Side-chain changes in a minibinder against a Moraxella YcgN family protein

The starting design was a largely helical minibinder of 68 residues, modelled with its one short strand lying along a strand of the target, a YcgN family cysteine cluster protein from Moraxella.

Target sequence: MISDEMRPRFWENYCLDELTDAEWEALCDGCGACCLVKFLDDDDAKYTEYTDVACQLLNTKTGHCQNYAERQRFVPDCIRLTAQMMPQMLWLPRHCAYKRLYLGQGLPAWHRLLKGTQNHGAGFAKVSVAGRCVSELGMSDADIERRVVKWVKP

Starting design: HRMNPREREVFERFMAQRRRSKAEALGRGDERAAGRYYLNDMLRLLAELPPSSFAPMWDLFVAWARAN

Modelled complex:
Amino acid sequence: MISDEMRPRFWENYCLDELTDAEWEALCDGCGACCLVKFLDDDDAKYTEYTDVACQLLNTKTGHCQNYAERQRFVPDCIRLTAQMMPQMLWLPRHCAYKRLYLGQGLPAWHRLLKGTQNHGAGFAKVSVAGRCVSELGMSDADIERRVVKWVKP
Amino acid sequence: HRMNPREREVFERFMAQRRRSKAEALGRGDERAAGRYYLNDMLRLLAELPPSSFAPMWDLFVAWARAN
Repeated sequence: MISDEMRPRFWENYCLDELTDAEWEALCDGCGACCLVKFLDDDDAKYTEYTDVACQLLNTKTGHCQNYAERQRFVPDCIRLTAQMMPQMLWLPRHCAYKRLYLGQGLPAWHRLLKGTQNHGAGFAKVSVAGRCVSELGMSDADIERRVVKWVKP
Repeated sequence: HRMNPREREVFERFMAQRRRSKAEALGRGDERAAGRYYLNDMLRLLAELPPSSFAPMWDLFVAWARAN
């Protein structure tokens, strides 16, 4: 459910832990990057390497997770993202609204909330996984490890 | 952080998964892959625990992975 009570410019007027469920869900840009297979480096957890290989639940054409719950999640279905988790979630893409707001940054200029529109602005295409990824089905670990990409930036 | 029995069980599974994937990478001669592990699997393991366990167990997972 998207709440019908969204406070004006809530992303700049309230702390993340003060947001309503509807406000929290509205921050999601729908880029799909959190559903990509990703590796943590042994030396530094902040050096996350993303692949263009998507979990089998992601629709690779739309970039949307097929196992969508009432509350949208950017982390795989097995974890509910909360404001309290943010110190451990610095692996999120640098454009992600949750990460940016946690770090005291504003929303990306293309974000639909800033534009006041239903759709994101033109810059979104550079970060969306739609049409830019392949399913993990049938891939070996070695195959996946060869598909590390640079266009998802933590 | 002192792990309760459920946290310890999850942590032991994390260690086993990491050791197995590292051994497989080294067995094929891929030292770069041996220095990586799947963040997705780590997150799935953490999801088995209550929310209050997330931050301390994340820190333990990362610290252990760096040392091993």

The binder's Gly35, Tyr37 and Leu39 formed backbone hydrogen bonds with the target's Asp42, Leu40 and Lys38, respectively. Nearby, Leu43, Phe54 and Trp58, on the binder's third and fourth helices, covered a patch including the target's Ile79, Met85 and Trp91, while several binder arginines reached acidic side chains. All structures and outcomes here come from prediction, and real binding may differ. Each step changed the reference, meaning the best design up to that point.

Once leucine was introduced in place of Arg18, in the first helix, the design was predicted to bind neither more tightly nor more weakly. A salt bridge to the target's Asp42 disappeared and leucine found no lasting partner, suggesting that the bridge contributed little. The reference kept its arginine.

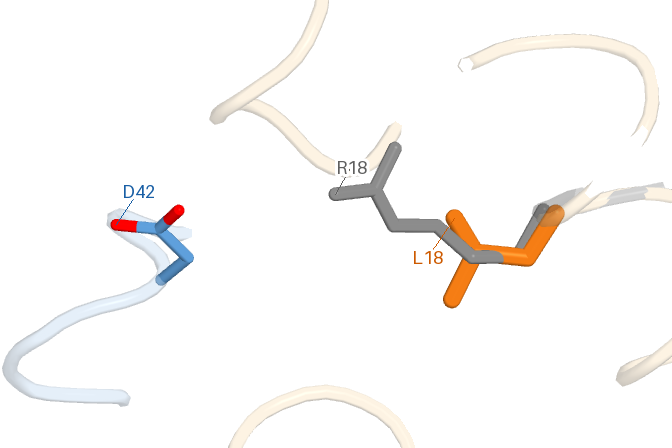
Leucine in place of Arg18 near the target's Asp42, with the old side chain gray, the new one orange and target residues blue. In every panel, a dashed line is a polar contact in that particular model; the text follows the consensus of the predictions, so the two can differ.

With histidine in place of Asn40 and isoleucine in place of Leu43, both in the third helix, the predicted interaction suffered greatly. Asn40 had hydrogen-bonded to the backbone of the target's Leu36 and Lys38, and Leu43 had rested against its Ile79 and Trp91. The variant could not be placed reliably and was discarded. A bulky ring or a β-branched side chain might fit poorly here, but the two were not tested apart.

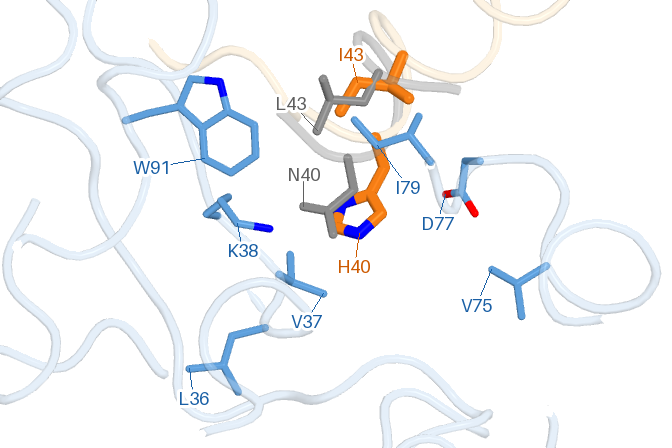
Histidine in place of Asn40 and isoleucine in place of Leu43, with target residues including Leu36, Lys38, Ile79 and Trp91.

When tyrosine was put in place of Trp58, in the fourth helix, modelled binding was essentially unchanged. Tryptophan had lain against the target's Gln88 and Trp91. Tyrosine still touched Gln88 and formed hydrogen bonds to its backbone and to Trp91, perhaps compensating for the smaller ring. The reference was retained.

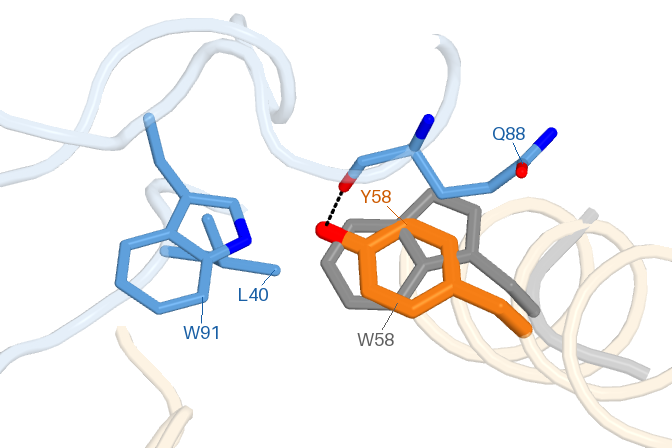
Tyrosine in place of Trp58, with the target's Leu40, Gln88 and Trp91.

Phenylalanine in place of Ala47, together with glutamine in place of Ala55, was computed to be unfavorable. These helical alanines had made little or no contact. Phenylalanine reached the target's Ile79, Arg80 and Met85, and glutamine settled against its Gln88. The added contacts did not explain the decline, and neither change was kept.

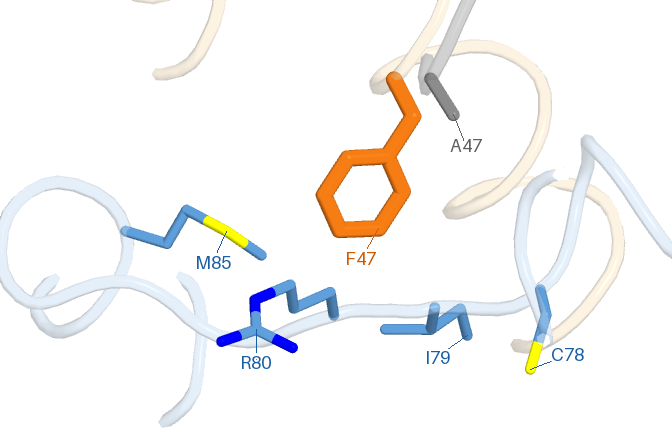
Phenylalanine in place of Ala47, with the target's Cys78, Ile79, Arg80 and Met85.

Tryptophan in place of Arg66, near the binder's C terminus, resulted in no appreciable change in expected binding. A salt bridge with the target's Asp44 gave way to ring contacts with its Asp42 and Asp43, apparently an even exchange. The starting design remained the reference.

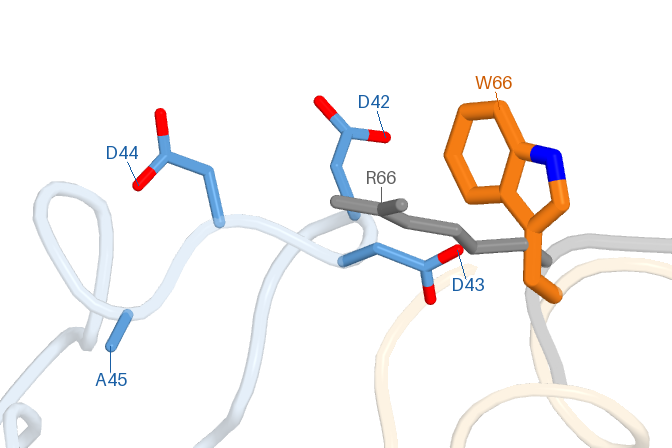
Tryptophan in place of Arg66, beside the target's Asp42, Asp43, Asp44 and Ala45.

For the variant with histidine in place of Arg36 and leucine in place of Tyr38, predicted affinity declined sharply. Both strand residues had touched the target's Phe39, with Arg36 also forming a salt bridge to its Glu49 and Tyr38 a hydrogen bond to its Asp141. No dependable binding arrangement emerged, and the pair was dropped. Losing polar partners in this acidic region may have mattered, though neither change could be singled out.

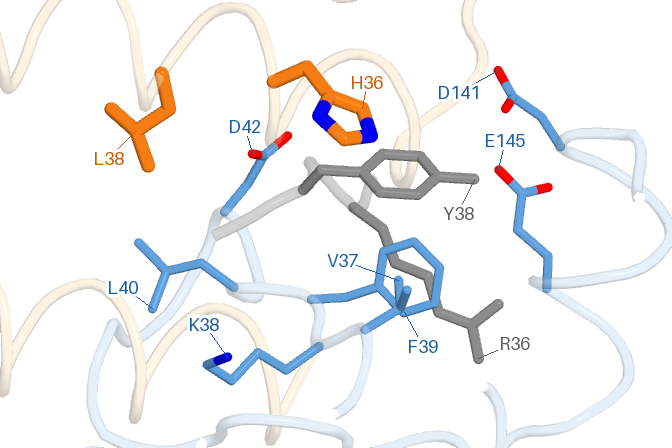
Histidine in place of Arg36 and leucine in place of Tyr38, laid onto the earlier design's pose, with target residues including Phe39, Asp141 and Glu145.

Once arginine stood in place of Tyr38 and asparagine in place of Arg66, the design became a tighter binder in the prediction. Arg38 kept tyrosine's contacts with the target's Val37 and Phe39 and turned the hydrogen bond with Asp141 into a salt bridge. Asn66 gave up the bridge to the target's Asp44 and lay against Asp42. Charge pairing in the strand was a plausible but unproven cause, and both changes entered the reference.

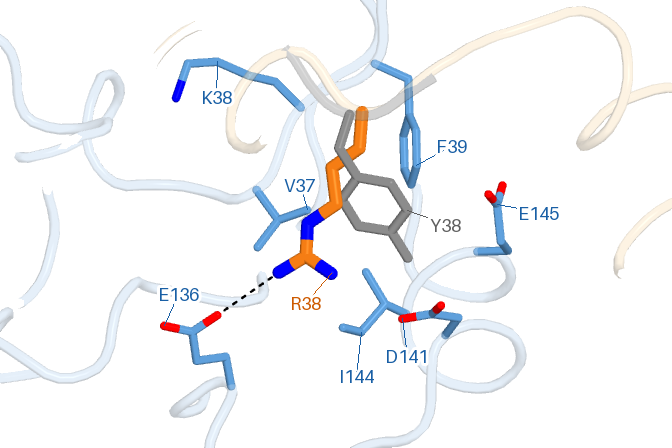
Arginine in place of Tyr38, with target residues including Val37, Phe39 and Asp141.

With aspartate in place of Leu39 and leucine in place of Met42, at the start of the third helix, the modelled interaction suffered badly. Asp39 kept the backbone bond to the target's Lys38 and added a salt bridge to it, but lost contact with Trp91. The binder's Asn40 also lost its hold on the target's Leu36 and Val37, while position 42 made little contact in either form. A charge in a largely hydrophobic site may have been costly. The variant was rejected.

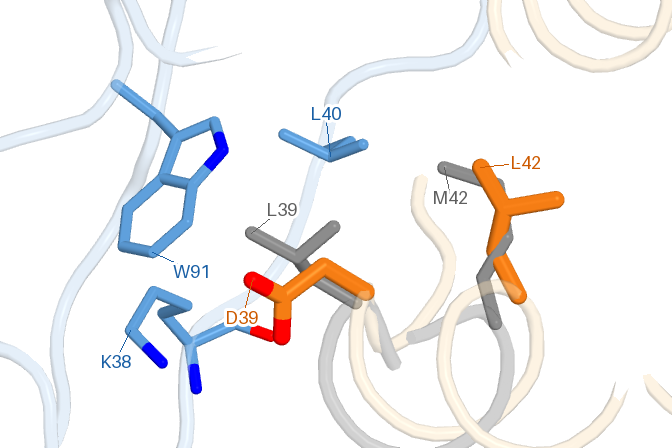
Aspartate in place of Leu39 and leucine in place of Met42, with the target's Lys38, Leu40 and Trp91.

When asparagine was introduced in place of Arg38 and glutamate in place of Pro51, predicted binding improved. Asn38 touched only the target's Phe39, so the bridge to Asp141 appeared dispensable. Glu51, in the fourth helix, hydrogen-bonded to the target's Thr82, where proline had made no lasting contact. Elsewhere, the binder's Arg44 gained salt bridges to the target's Asp77 and Glu136, and Asn40 gained a hydrogen bond to its Lys38. The changes could not be credited separately, and both were carried forward.

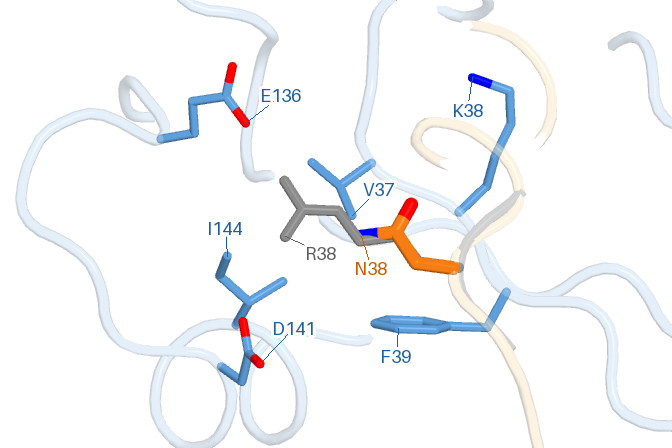
Asparagine in place of Arg38, with target residues including Val37, Phe39 and Asp141.

Restoring arginine in place of Asn66 was computed to be favorable, and this variant became the reference. Either residue only grazed the target's Asp42 and Asp43, so direct contacts did not explain the gain. Longer-range attraction to that acidic loop, or arginine's greater helix propensity, may have contributed.

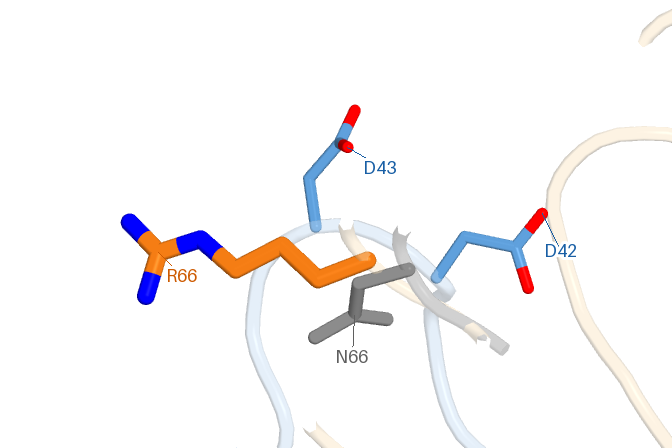
Arginine in place of Asn66, near the target's Asp42 and Asp43.

Phenylalanine in place of Leu39 resulted in a large predicted loss of binding. The ring kept leucine's backbone bond and its contacts with the target's Lys38, Leu40 and Trp91, although the binder's Tyr37 slipped away from the target's Asp42. The contacts revealed little, but this lone change suggested that the site needed leucine's size and shape as well as its hydrophobicity. Leucine stayed.

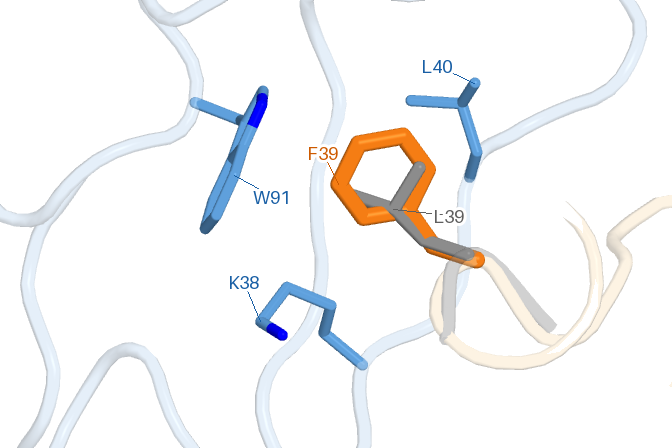
Phenylalanine in place of Leu39, with the target's Lys38, Leu40 and Trp91.

For the variant with lysine in place of Gly35 and serine in place of Ala47, expected affinity held steady. Position 35, just before the strand, kept its hydrogen bond to the target's Asp42, a backbone interaction that evidently did not require glycine. Ser47 merely brushed the target's Pro76. Neither change was adopted.

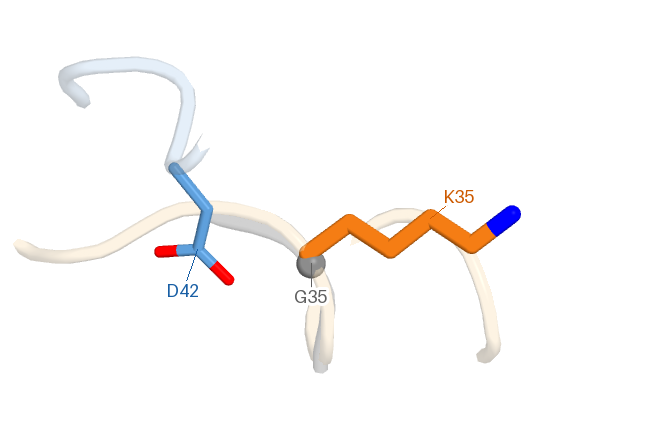
Lysine in place of Gly35, beside the target's Asp42.

Once lysine was put in place of Glu24, in the first helix, predicted binding was neither tighter nor weaker. Glutamate had sat near the like charge of the target's Asp141, but lysine hardly reached that residue, suggesting that the repulsion had been minor. The reference stood.

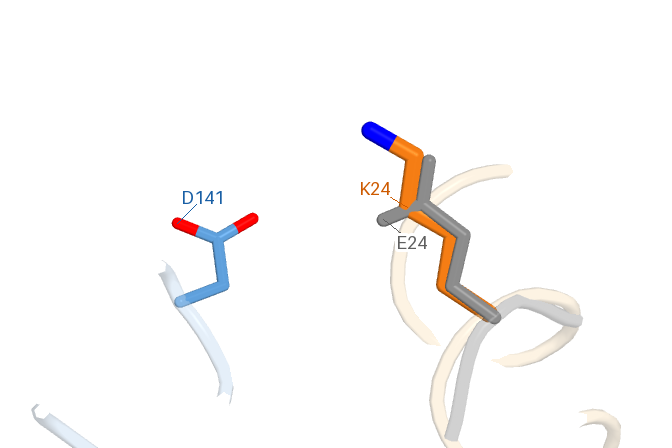
Lysine in place of Glu24, near the target's Asp141.

With tyrosine in place of Arg36 and tryptophan in place of Phe54, the computed interaction suffered. Tyr36 touched the target's Phe39 and Val148 and hydrogen-bonded to Glu49, but lacked arginine's salt bridges to Glu49 and Glu145. Trp54 kept the target's Ile79 and Met85 and reached Arg80, while losing Gln88 and Met89. Either the lost charge or the shifted ring could have been responsible, and both changes were set aside.

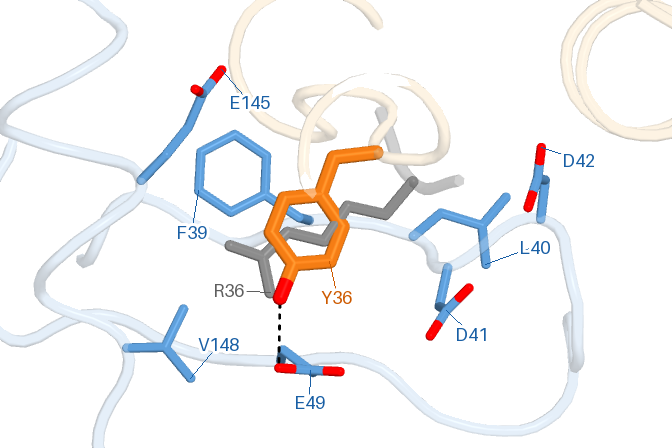
Tyrosine in place of Arg36, with target residues including Phe39, Glu49, Glu145 and Val148.

When asparagine was introduced in place of Arg28 and proline in place of Arg32, modelled binding weakened. Arg28, in the first helix, had rested on the target's Ala142, and Arg32, in the second, had formed a salt bridge with its Glu49. Neither replacement held a contact. Reduced positive charge or a helix disturbed by proline might account for the loss, and the arginines were retained.

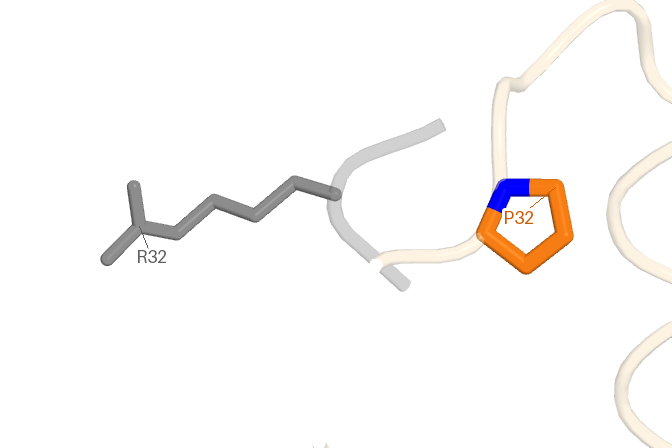
Proline in place of Arg32, with the old binder laid onto the new pose and no target residue near enough to be drawn.

Glutamate in place of Tyr37, together with arginine in place of Leu39, was predicted to be strongly unfavorable. Both kept their backbone bonds, and Arg39 still touched the target's Lys38, Leu40 and Trp91. However, Glu37 lost tyrosine's side-chain contacts with the target's Leu40 and Asp42, and the binder's Asn40 lost its bond to the backbone of the target's Lys38. Each change put a charge near a like one, which may have added to the poor fit. The pair was not kept.

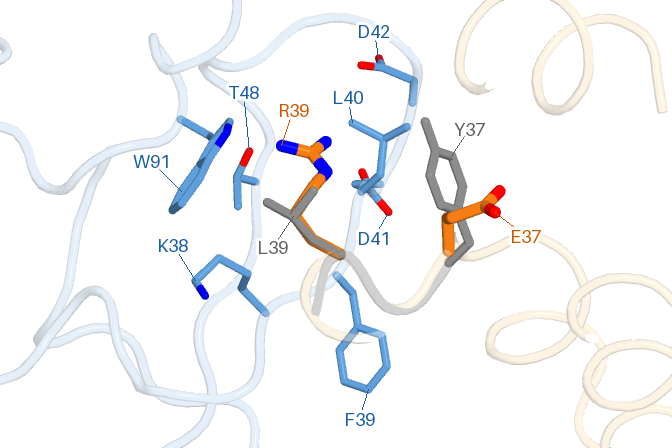
Glutamate in place of Tyr37 and arginine in place of Leu39, with target residues including Lys38, Leu40, Asp42 and Trp91.

The best design overall carried asparagine in place of Tyr38 and glutamate in place of Pro51, with position 66 returned to arginine. It was predicted to bind far better than the starting design, through a confidently modelled interface.

Final design: HRMNPREREVFERFMAQRRRSKAEALGRGDERAAGRYNLNDMLRLLAELPESSFAPMWDLFVAWARAN

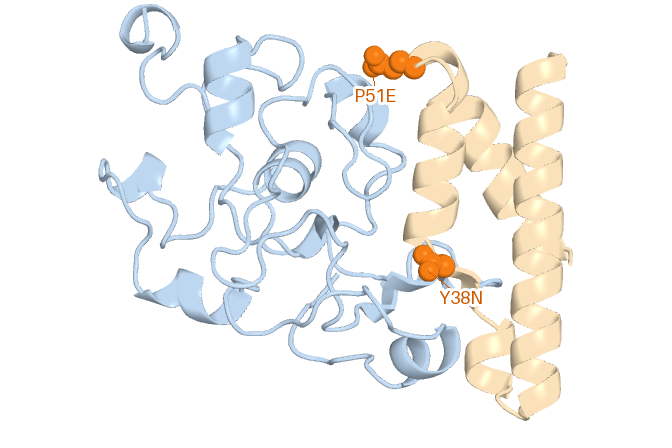
The whole final complex, with the target pale blue, the binder pale orange and side chains differing from the start as orange spheres.

Taken together, the predictions favored a binder that paired its backbone with the target's Lys38 to Asp42 and set leucine at position 39 against the target's Leu40 and Trp91. Every variant replacing that leucine fared far worse, although only phenylalanine was tested alone. Around it, the models favored an aromatic Tyr37, a small polar Asn40 to meet the target's backbone, and hydrophobic Leu43 and Phe54 over the target's Ile79, with support drawn from paired changes. Position 58 accepted either tryptophan or tyrosine.

Toward the acidic surface, the predictions favored keeping the binder's Arg32 and Arg36, with Arg44 also finding partners, and preferred Arg66 to asparagine. They also favored Asn38 combined with Glu51, while binder positions 18, 24 and 35 tolerated the changes tried. They argued against charge or an aromatic ring at position 39, against adding bulk at positions 47 and 55 together, and against assuming that an extra contact or salt bridge would strengthen binding.